A tyrosine on a helix of the target, a ferritin family protein from a Riflebacteria bacterium, lay among small nonpolar side chains at the site where a nanobody was modelled. Charged residues bordered this patch.

Target sequence: MDPANQRTIDGLRLAIQDEAKGYHFYMMAAGSTKDSQGKGVFTRLAMEELGHLQFLRTQYSALLQTGKPDEKARLGRRPRTAAPATIFSPEIYARLKEAHYEMSALSIGMRLEAAAVKLYTEMARQATDETVRKFFDELVAWETGHYDALSHQHEALQARYWAAGGFTPY

Starting nanobody: DVQLVESGGGVVQPGGSLRLSCVASGYTGDFLIAGWYRQAPGKEREKVAHILVLGSIRYADSAKGRFTISRDESKNTVYLQMNSLRPEDTAAYYCRAVLLDNGEEYWGQGTLVTVSS

Predicted starting complex, target first:
């Protein structure tokens, strides 16, 4: 057994778990929010996580069977621009003191994405195979983009949410 | 313990330049995201710029073309070069970072920038 392949296999197992958590979380968020735009955005995030999960499973199987990554499988196309994307419709501002679930979903998503970026950054740095390093680098870019979108929406709402609810975090 | 320490604020005339620095003391890893925010008297805090772990950058519209964010990973330092300063840039400027290693958010105490003749 090649020790470098074993490290990659172990990392892929963790990555598959993380992507599955992300998929399930975003599907739950899509089902739970009452904001129609948010349902669509969370559904899209879930489908992107599912695509990552399927890709990682392909790579996991290839390394177990052949000792090499699959060269034909591809991650989907990343969004090229990060214009200030909103997750929720403007109508959420009218009900901010009732938007507890939406605020929690943003915070939880941010934590999940931060953990994913950390794992994939570590896996890319440890990789000895160029194809493995490249797809982990690509995953870092994917999940950093997810983090940025969630963080941007969270920042836009956070101060007004706390003011509307009468709570001051400090 | 990790602290963000800003420096480089001060008083400058319109059209002048300042360079803000933010050092993450007690931390040697990467930032997931790091950036600069500002709050003018009587206004809400707003993002000025951020840089992500892979180097992707976003600027607020008010900063584009005049401000440049950069980082020096060997020193855990994030910079904001501010050129062509205007009186409306007067604000307290805050550094914000999320550390890659722990996913936790940190804020600096702020540094005051005053643009006046």
């Amino acid at each position: 057994m090649d020790p470098a392949n074993q490290r990659t296999i172990d990392g892929l197992r963790l990555a598959i778990q993380d992507e599955a958590k992300g998929y399930h979380f975003y599907m739950m968020a899509a089902g739970s929010t009452k904001d129609s735009q948010g349902k669509g955005v969370f559904t899209r995030l879930a489908m992107e996580e599912l695509g990552h999960l399927q890709f990682l499973r392909t790579q996991y199987s290839a390394l177990l069977q052949t000792g090499k990554p699959d060269e034909k499988a591809r991650l989907g196309r990343r969004p090229r621009t990060a214009a200030p994307a909103t997750i929720f419709s403007p109508e959420i501002y009218a009900r901010l003191k009732e938007a507890h679930y939406e605020m929690s979903a943003l915070s939880i998503g941010m934590r999940l994405e931060a953990a994913a970026v950390k794992l994939y950054t570590e896996m890319a740095r440890q990789a000895t195979d160029e194809t493995v390093r490249k797809f982990f680098d690509e995953l870092v870019a994917w999940e950093t983009g997810h983090y940025d979108a969630l963080s941007h929406q969270h920042e836009a709402l956070q101060a007004r949410y706390w003011a509307a609810g009468g709570f001051t975090p400090y | 313990d990790v602290q963000l320490v800003e420096s480089g604020g001060g008083v400058v005339q319109p059209g002048g330049s300042l360079r803000l620095s933010c050092v993450a003391s007690g931390y040697t890893g990467d930032f997931l995201i790091a950036g600069w925010y500002r709050q003018a008297p009587g206004k809400e805090r707003e993002k000025v710029a951020h840089i992500l772990v892979l180097g992707s950058i976003r600027y607020a519209d008010s900063a584009k073309g005049r401000f440049t964010i950069s980082r020096d990973e060997s020193k855990n330092t994030v910079y904001l070069q501010m050129n062509s300063l205007r009186p409306e840039d007067t604000a307290a400027y805050y550094c914000r970072a999320v550390l890659l290693d722990n996913g936790e958010e940190y804020w600096g105490q702020g540094t005051l920038v005053t643009v006046s003749s």

Every structure and outcome here was computed, and none was tested at the bench. Numbering runs sequentially along each chain and follows no antibody scheme.

At the start, the nanobody's Leu32, Leu52, Leu54 and Leu100 rested on the target's helices, with Leu32 against that tyrosine, Tyr147. Salt bridges reached the target's Arg125, Asp148 and Glu155. Each mutant was made from the running best and compared with it.

## Mutant 1: Leu52Asp

The nanobody's Leu52, in CDR2, lay against the target's Thr144 and Asp148. With aspartate there, the predicted effect was neutral, and the starting design stayed. Asp52 touched only Thr144. The nanobody's Arg58 lost its salt bridge to Asp148, while its Lys47 switched from Glu155 to Asp148. This reshuffling may have offset the cost of placing one acid near another.

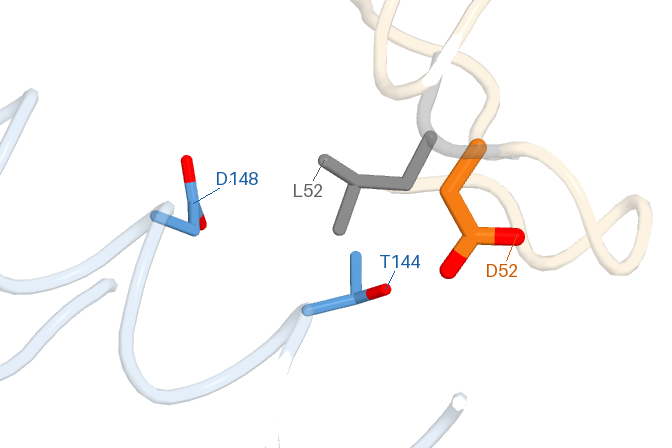
Leu52Asp beside target Thr144 and Asp148, with the old side chain gray, the new one orange and target residues blue. Throughout, dashed lines are the polar contacts of just the one model drawn; the description keeps to bonds found in a majority of the models.

## Mutant 2: Leu32Met

In CDR1, Leu32 nestled against the target's Ala114, Val117 and Tyr147. The methionine mutant scored about level with the running best and was not kept. Met32 held the same partners, although the pose shifted and the nanobody's Tyr37 and Lys47 let go of Glu155. Another sizeable nonpolar side chain could apparently serve here.

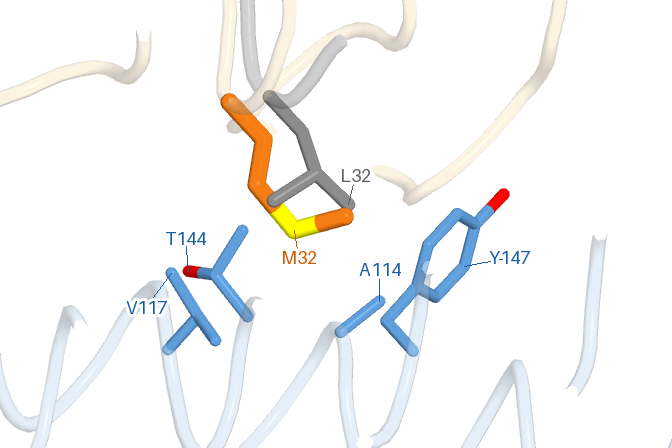
Leu32Met with target Ala114, Val117, Thr144 and Tyr147.

## Mutant 3: Ile57Ala

Ile57, in CDR2, had no persistent contact with the target. The calculation favored alanine, and this mutant became the running best. Ala57 made no lasting contact either, but its neighbor Arg58 now leaned on the target's Ala83 and Asp148. The benefit was probably indirect, perhaps through letting the arginine settle.

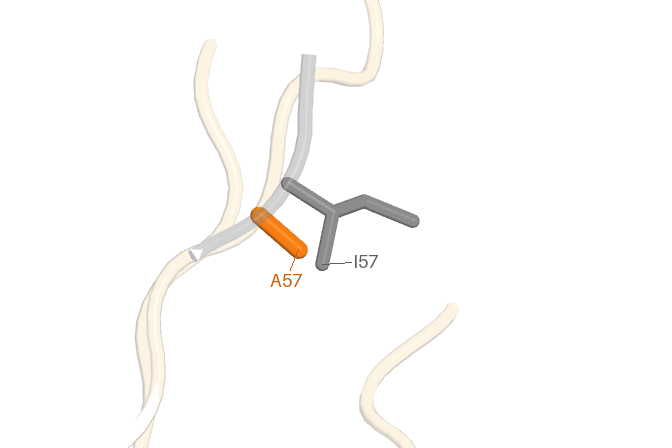
Ile57Ala, with no target residue close enough to be drawn.

## Mutant 4: Val98Ser

Val98, in CDR3, only grazed the target's Tyr147. The predicted effect of serine was strongly negative. The pose moved, Ser98 met the target's Tyr170, and the nanobody's Arg58 no longer nestled against Asp148. So light an original contact hardly explains the loss; the branched, nonpolar valine may have supported the loop's shape.

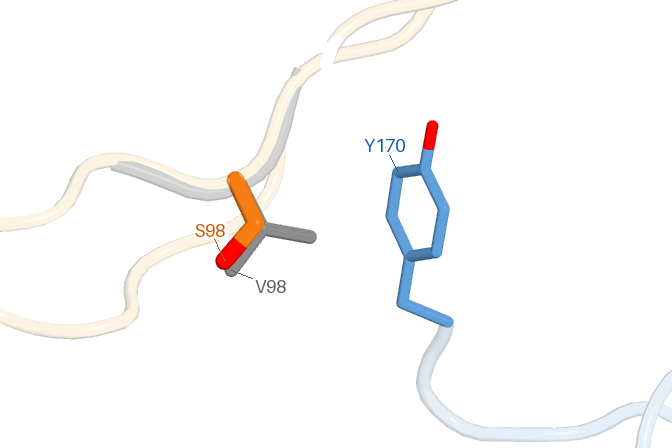
Val98Ser with target Tyr170, the old binder laid onto the new pose.

## Mutant 5: Gly103Leu

Gly103, also in CDR3, had no side chain and no steady partner on the target. The leucine mutant scored far above the running best and replaced it. Leu103 covered the target's Ala114, Ala115 and Lys118, while the nanobody's Arg58 traded Ala83 for closer contact with His152. Alanines and the hydrocarbon stem of a lysine offer a nonpolar surface, and burying it was the likely gain.

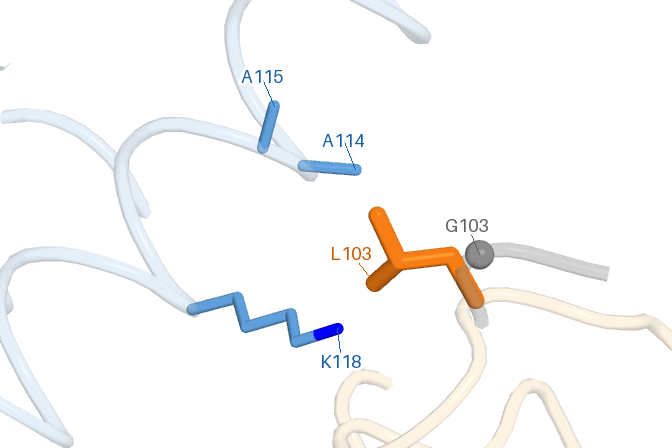
Gly103Leu with target Ala114, Ala115 and Lys118.

## Mutant 6: His50Arg

His50, in CDR2, formed a hydrogen bond with the target's Asp148. Arginine was disfavored by the calculation and was dropped. Arg50 did make a salt bridge to Asp148, but the nanobody's Arg58 lost its snug fit against Asp148 and His152. Two long cations may have crowded each other around one acid.

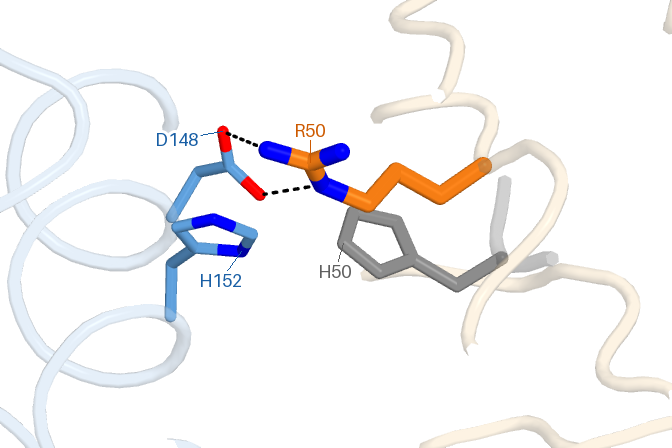
His50Arg with target Asp148 and His152.

## Mutant 7: Leu103Ala

The nanobody's Leu103 lay across the target's Ala114, Ala115 and Lys118. Shortened to alanine, it gave a mutant that scored below the running best, so leucine stayed. Ala103 made a backbone hydrogen bond to the target's Arg111 but gave up the leucine's contacts. A methyl group was presumably too short to cover the patch.

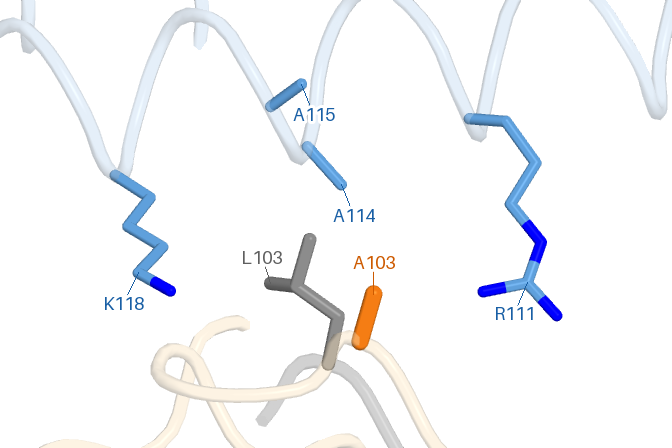
Leu103Ala with target Arg111, Ala114, Ala115 and Lys118.

## Mutant 8: Asp101Glu

Asp101, in CDR3, was linked to the target's Lys118 by a backbone hydrogen bond. The calculation was essentially indifferent to glutamate, and aspartate was retained. Glu101 made the same bond, which plausibly depended little on side-chain length.

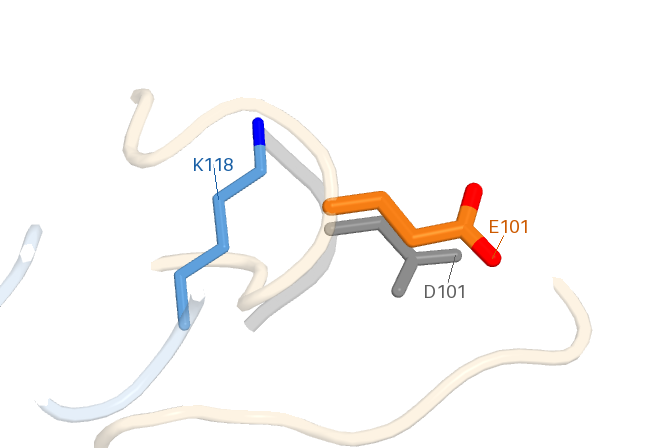
Asp101Glu with target Lys118.

## Mutant 9: Leu32Ala

This substitution trimmed the nanobody leucine that touched the target's Ala114, Val117 and Tyr147. It was strongly disfavored by the calculation. The mutant could not be placed reliably on the target, so no new contacts could be read. Since methionine had been tolerated, the loss of nonpolar bulk was the likely cause.

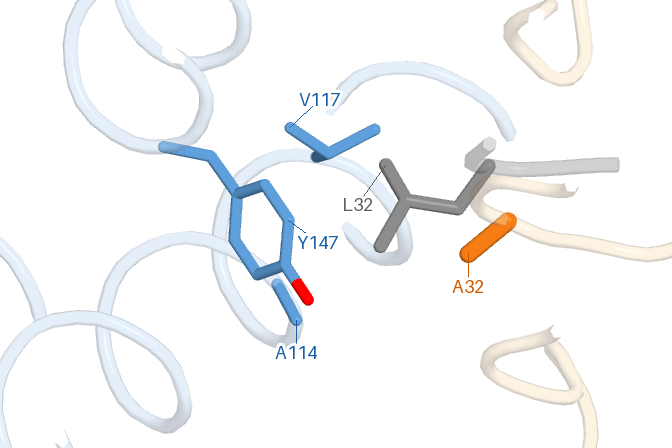
Leu32Ala with target Ala114, Val117 and Tyr147.

## Mutant 10: Ile33Val

Ile33, in CDR1, rested against the target's Tyr147. For valine the predicted effect was negligible, leaving the running best unchanged. Val33 still reached the tyrosine, suggesting that isoleucine's extra carbon contributed little.

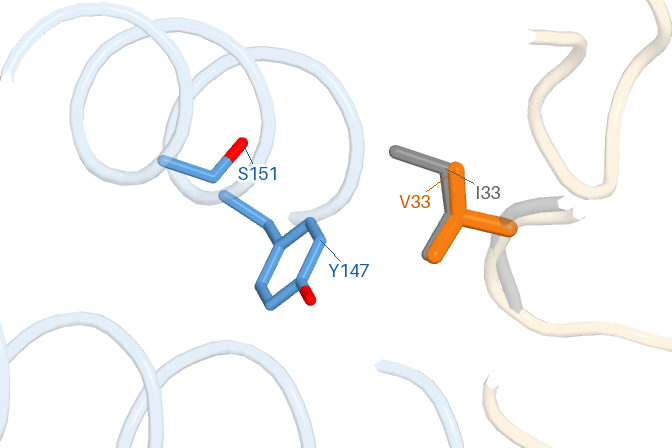
Ile33Val with target Tyr147 and Ser151.

## Mutant 11: Leu32Gln

Glutamine replaced the nanobody's Leu32, which sat against the target's Ala114, Val117 and Tyr147. This mutant scored far below the running best. Gln32 touched the same residues, so the contacts alone did not explain the drop. Glutamine is close to methionine in size, but burying its amide on a nonpolar surface probably cost hydrogen bonds to water. The position appeared to need both bulk and hydrophobicity.

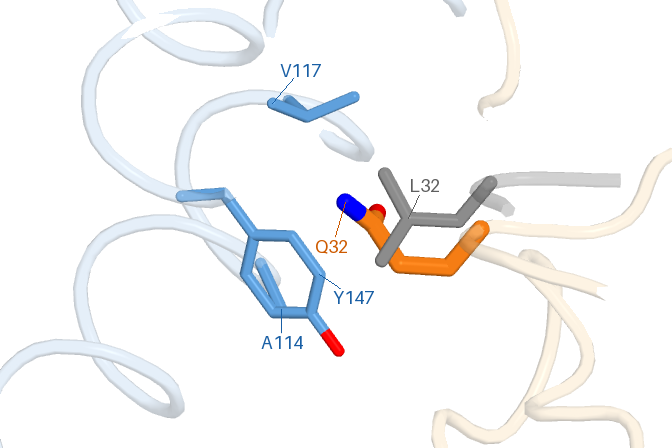
Leu32Gln with target Ala114, Val117 and Tyr147.

## Mutant 12: Leu100Arg

Leu100, in CDR3, fitted against the target's Val117, Lys118 and Thr121. Arginine had a large negative predicted effect, and no trustworthy arrangement of the complex emerged. The substitution would have removed a nonpolar contact and brought positive charge near the target's Lys118 and Arg125; either could have been responsible.

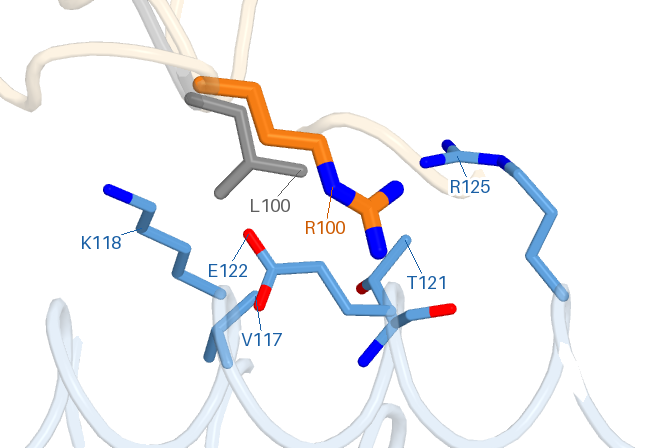
Leu100Arg laid onto the earlier design's pose, with target Val117, Lys118, Thr121, Glu122 and Arg125.

## Mutant 13: Leu103Tyr

An aromatic ring took the place of the nanobody's Leu103, over the target's Ala114, Ala115 and Lys118. The calculation heavily disfavored it, and leucine again stayed. Tyr103 had the same partners, which left the reason uncertain. If glycine and alanine were too small, tyrosine may have been too bulky, rigid or polar at its tip.

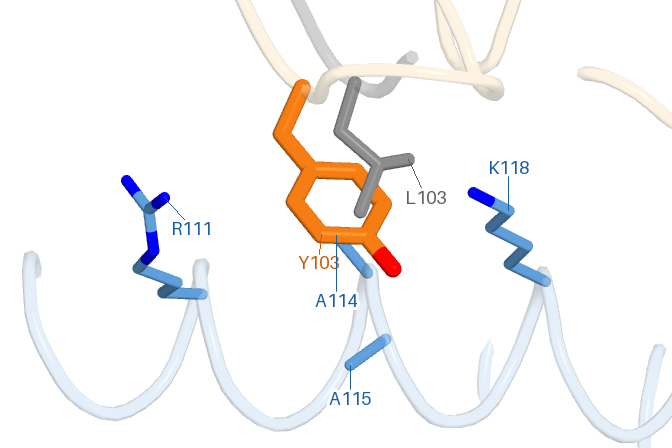
Leu103Tyr with target Arg111, Ala114, Ala115 and Lys118.

## Mutant 14: Val53Trp

Val53, in CDR2, lightly brushed the target's Val117 and Thr144. With tryptophan, the mutant scored far below the running best. Trp53 reached toward the target's Thr121, Arg125 and Val140 as well, but all its contacts were glancing. The large ring probably found no pocket to occupy.

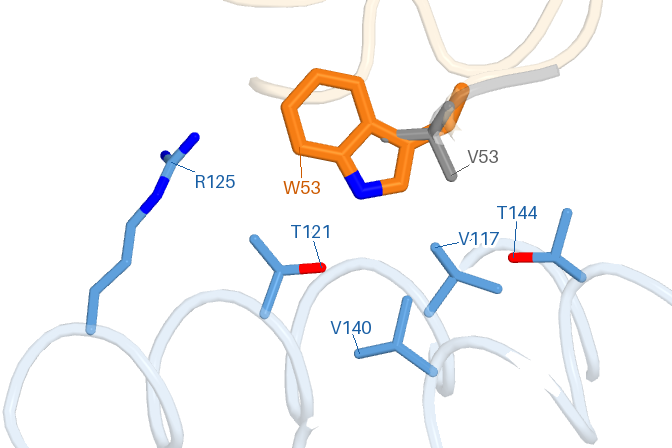
Val53Trp with target Val117, Thr121, Arg125, Val140 and Thr144.

## Mutant 15: Leu54Ile

Leu54, in CDR2, lay on the target's Val140 and Ala141. The predicted effect of isoleucine was positive, and the substitution was carried forward. Ile54 kept those partners and added Thr144. Branching nearer the backbone seemingly matched this stretch of helix more closely at the same size.

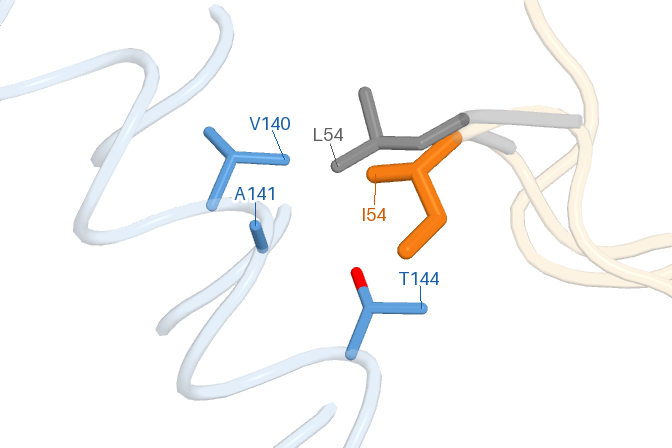
Leu54Ile with target Val140, Ala141 and Thr144.

## The resulting design

The best design overall was Leu54Ile/Ile57Ala/Gly103Leu. It scored far above the starting nanobody, and its interface was predicted with confidence.

Final nanobody: DVQLVESGGGVVQPGGSLRLSCVASGYTGDFLIAGWYRQAPGKEREKVAHILVIGSARYADSAKGRFTISRDESKNTVYLQMNSLRPEDTAAYYCRAVLLDNLEEYWGQGTLVTVSS

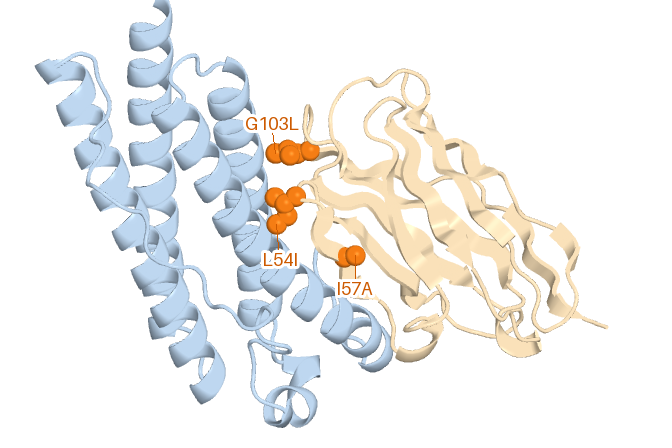
The whole final complex, with the target pale blue, the nanobody pale orange and side chains that differ from the start as orange spheres.

## What the target wants

The predictions favored medium-sized nonpolar side chains along the target's helices. Nanobody position 32 needed leucine or methionine against Ala114, Val117 and Tyr147. Leucine suited position 100, over Val117, Lys118 and Thr121, and position 103, over Ala114, Ala115 and Lys118. Isoleucine was preferred at 54, against Val140, Ala141 and Thr144. Valine was worth keeping at 53 and 98 despite light contact, and alanine was favored at 57, which had no steady contact.

Polar contacts framed this core in the model. The nanobody's Asp30 paired with the target's Arg125, its His50 and Arg58 with Asp148, and its Tyr37, Lys47 and Arg96 with Glu155. Of these, only His50 was substituted, so the others' importance remained untested. Valine at 33, aspartate at 52 and glutamate at 101 were tolerated without gain.

The calculations argued against shrinking the side chains at 32 or 103, against polar or charged replacements at 32, 98 or 100, against large aromatics at 53 or 103, and against a second arginine beside the target's Asp148.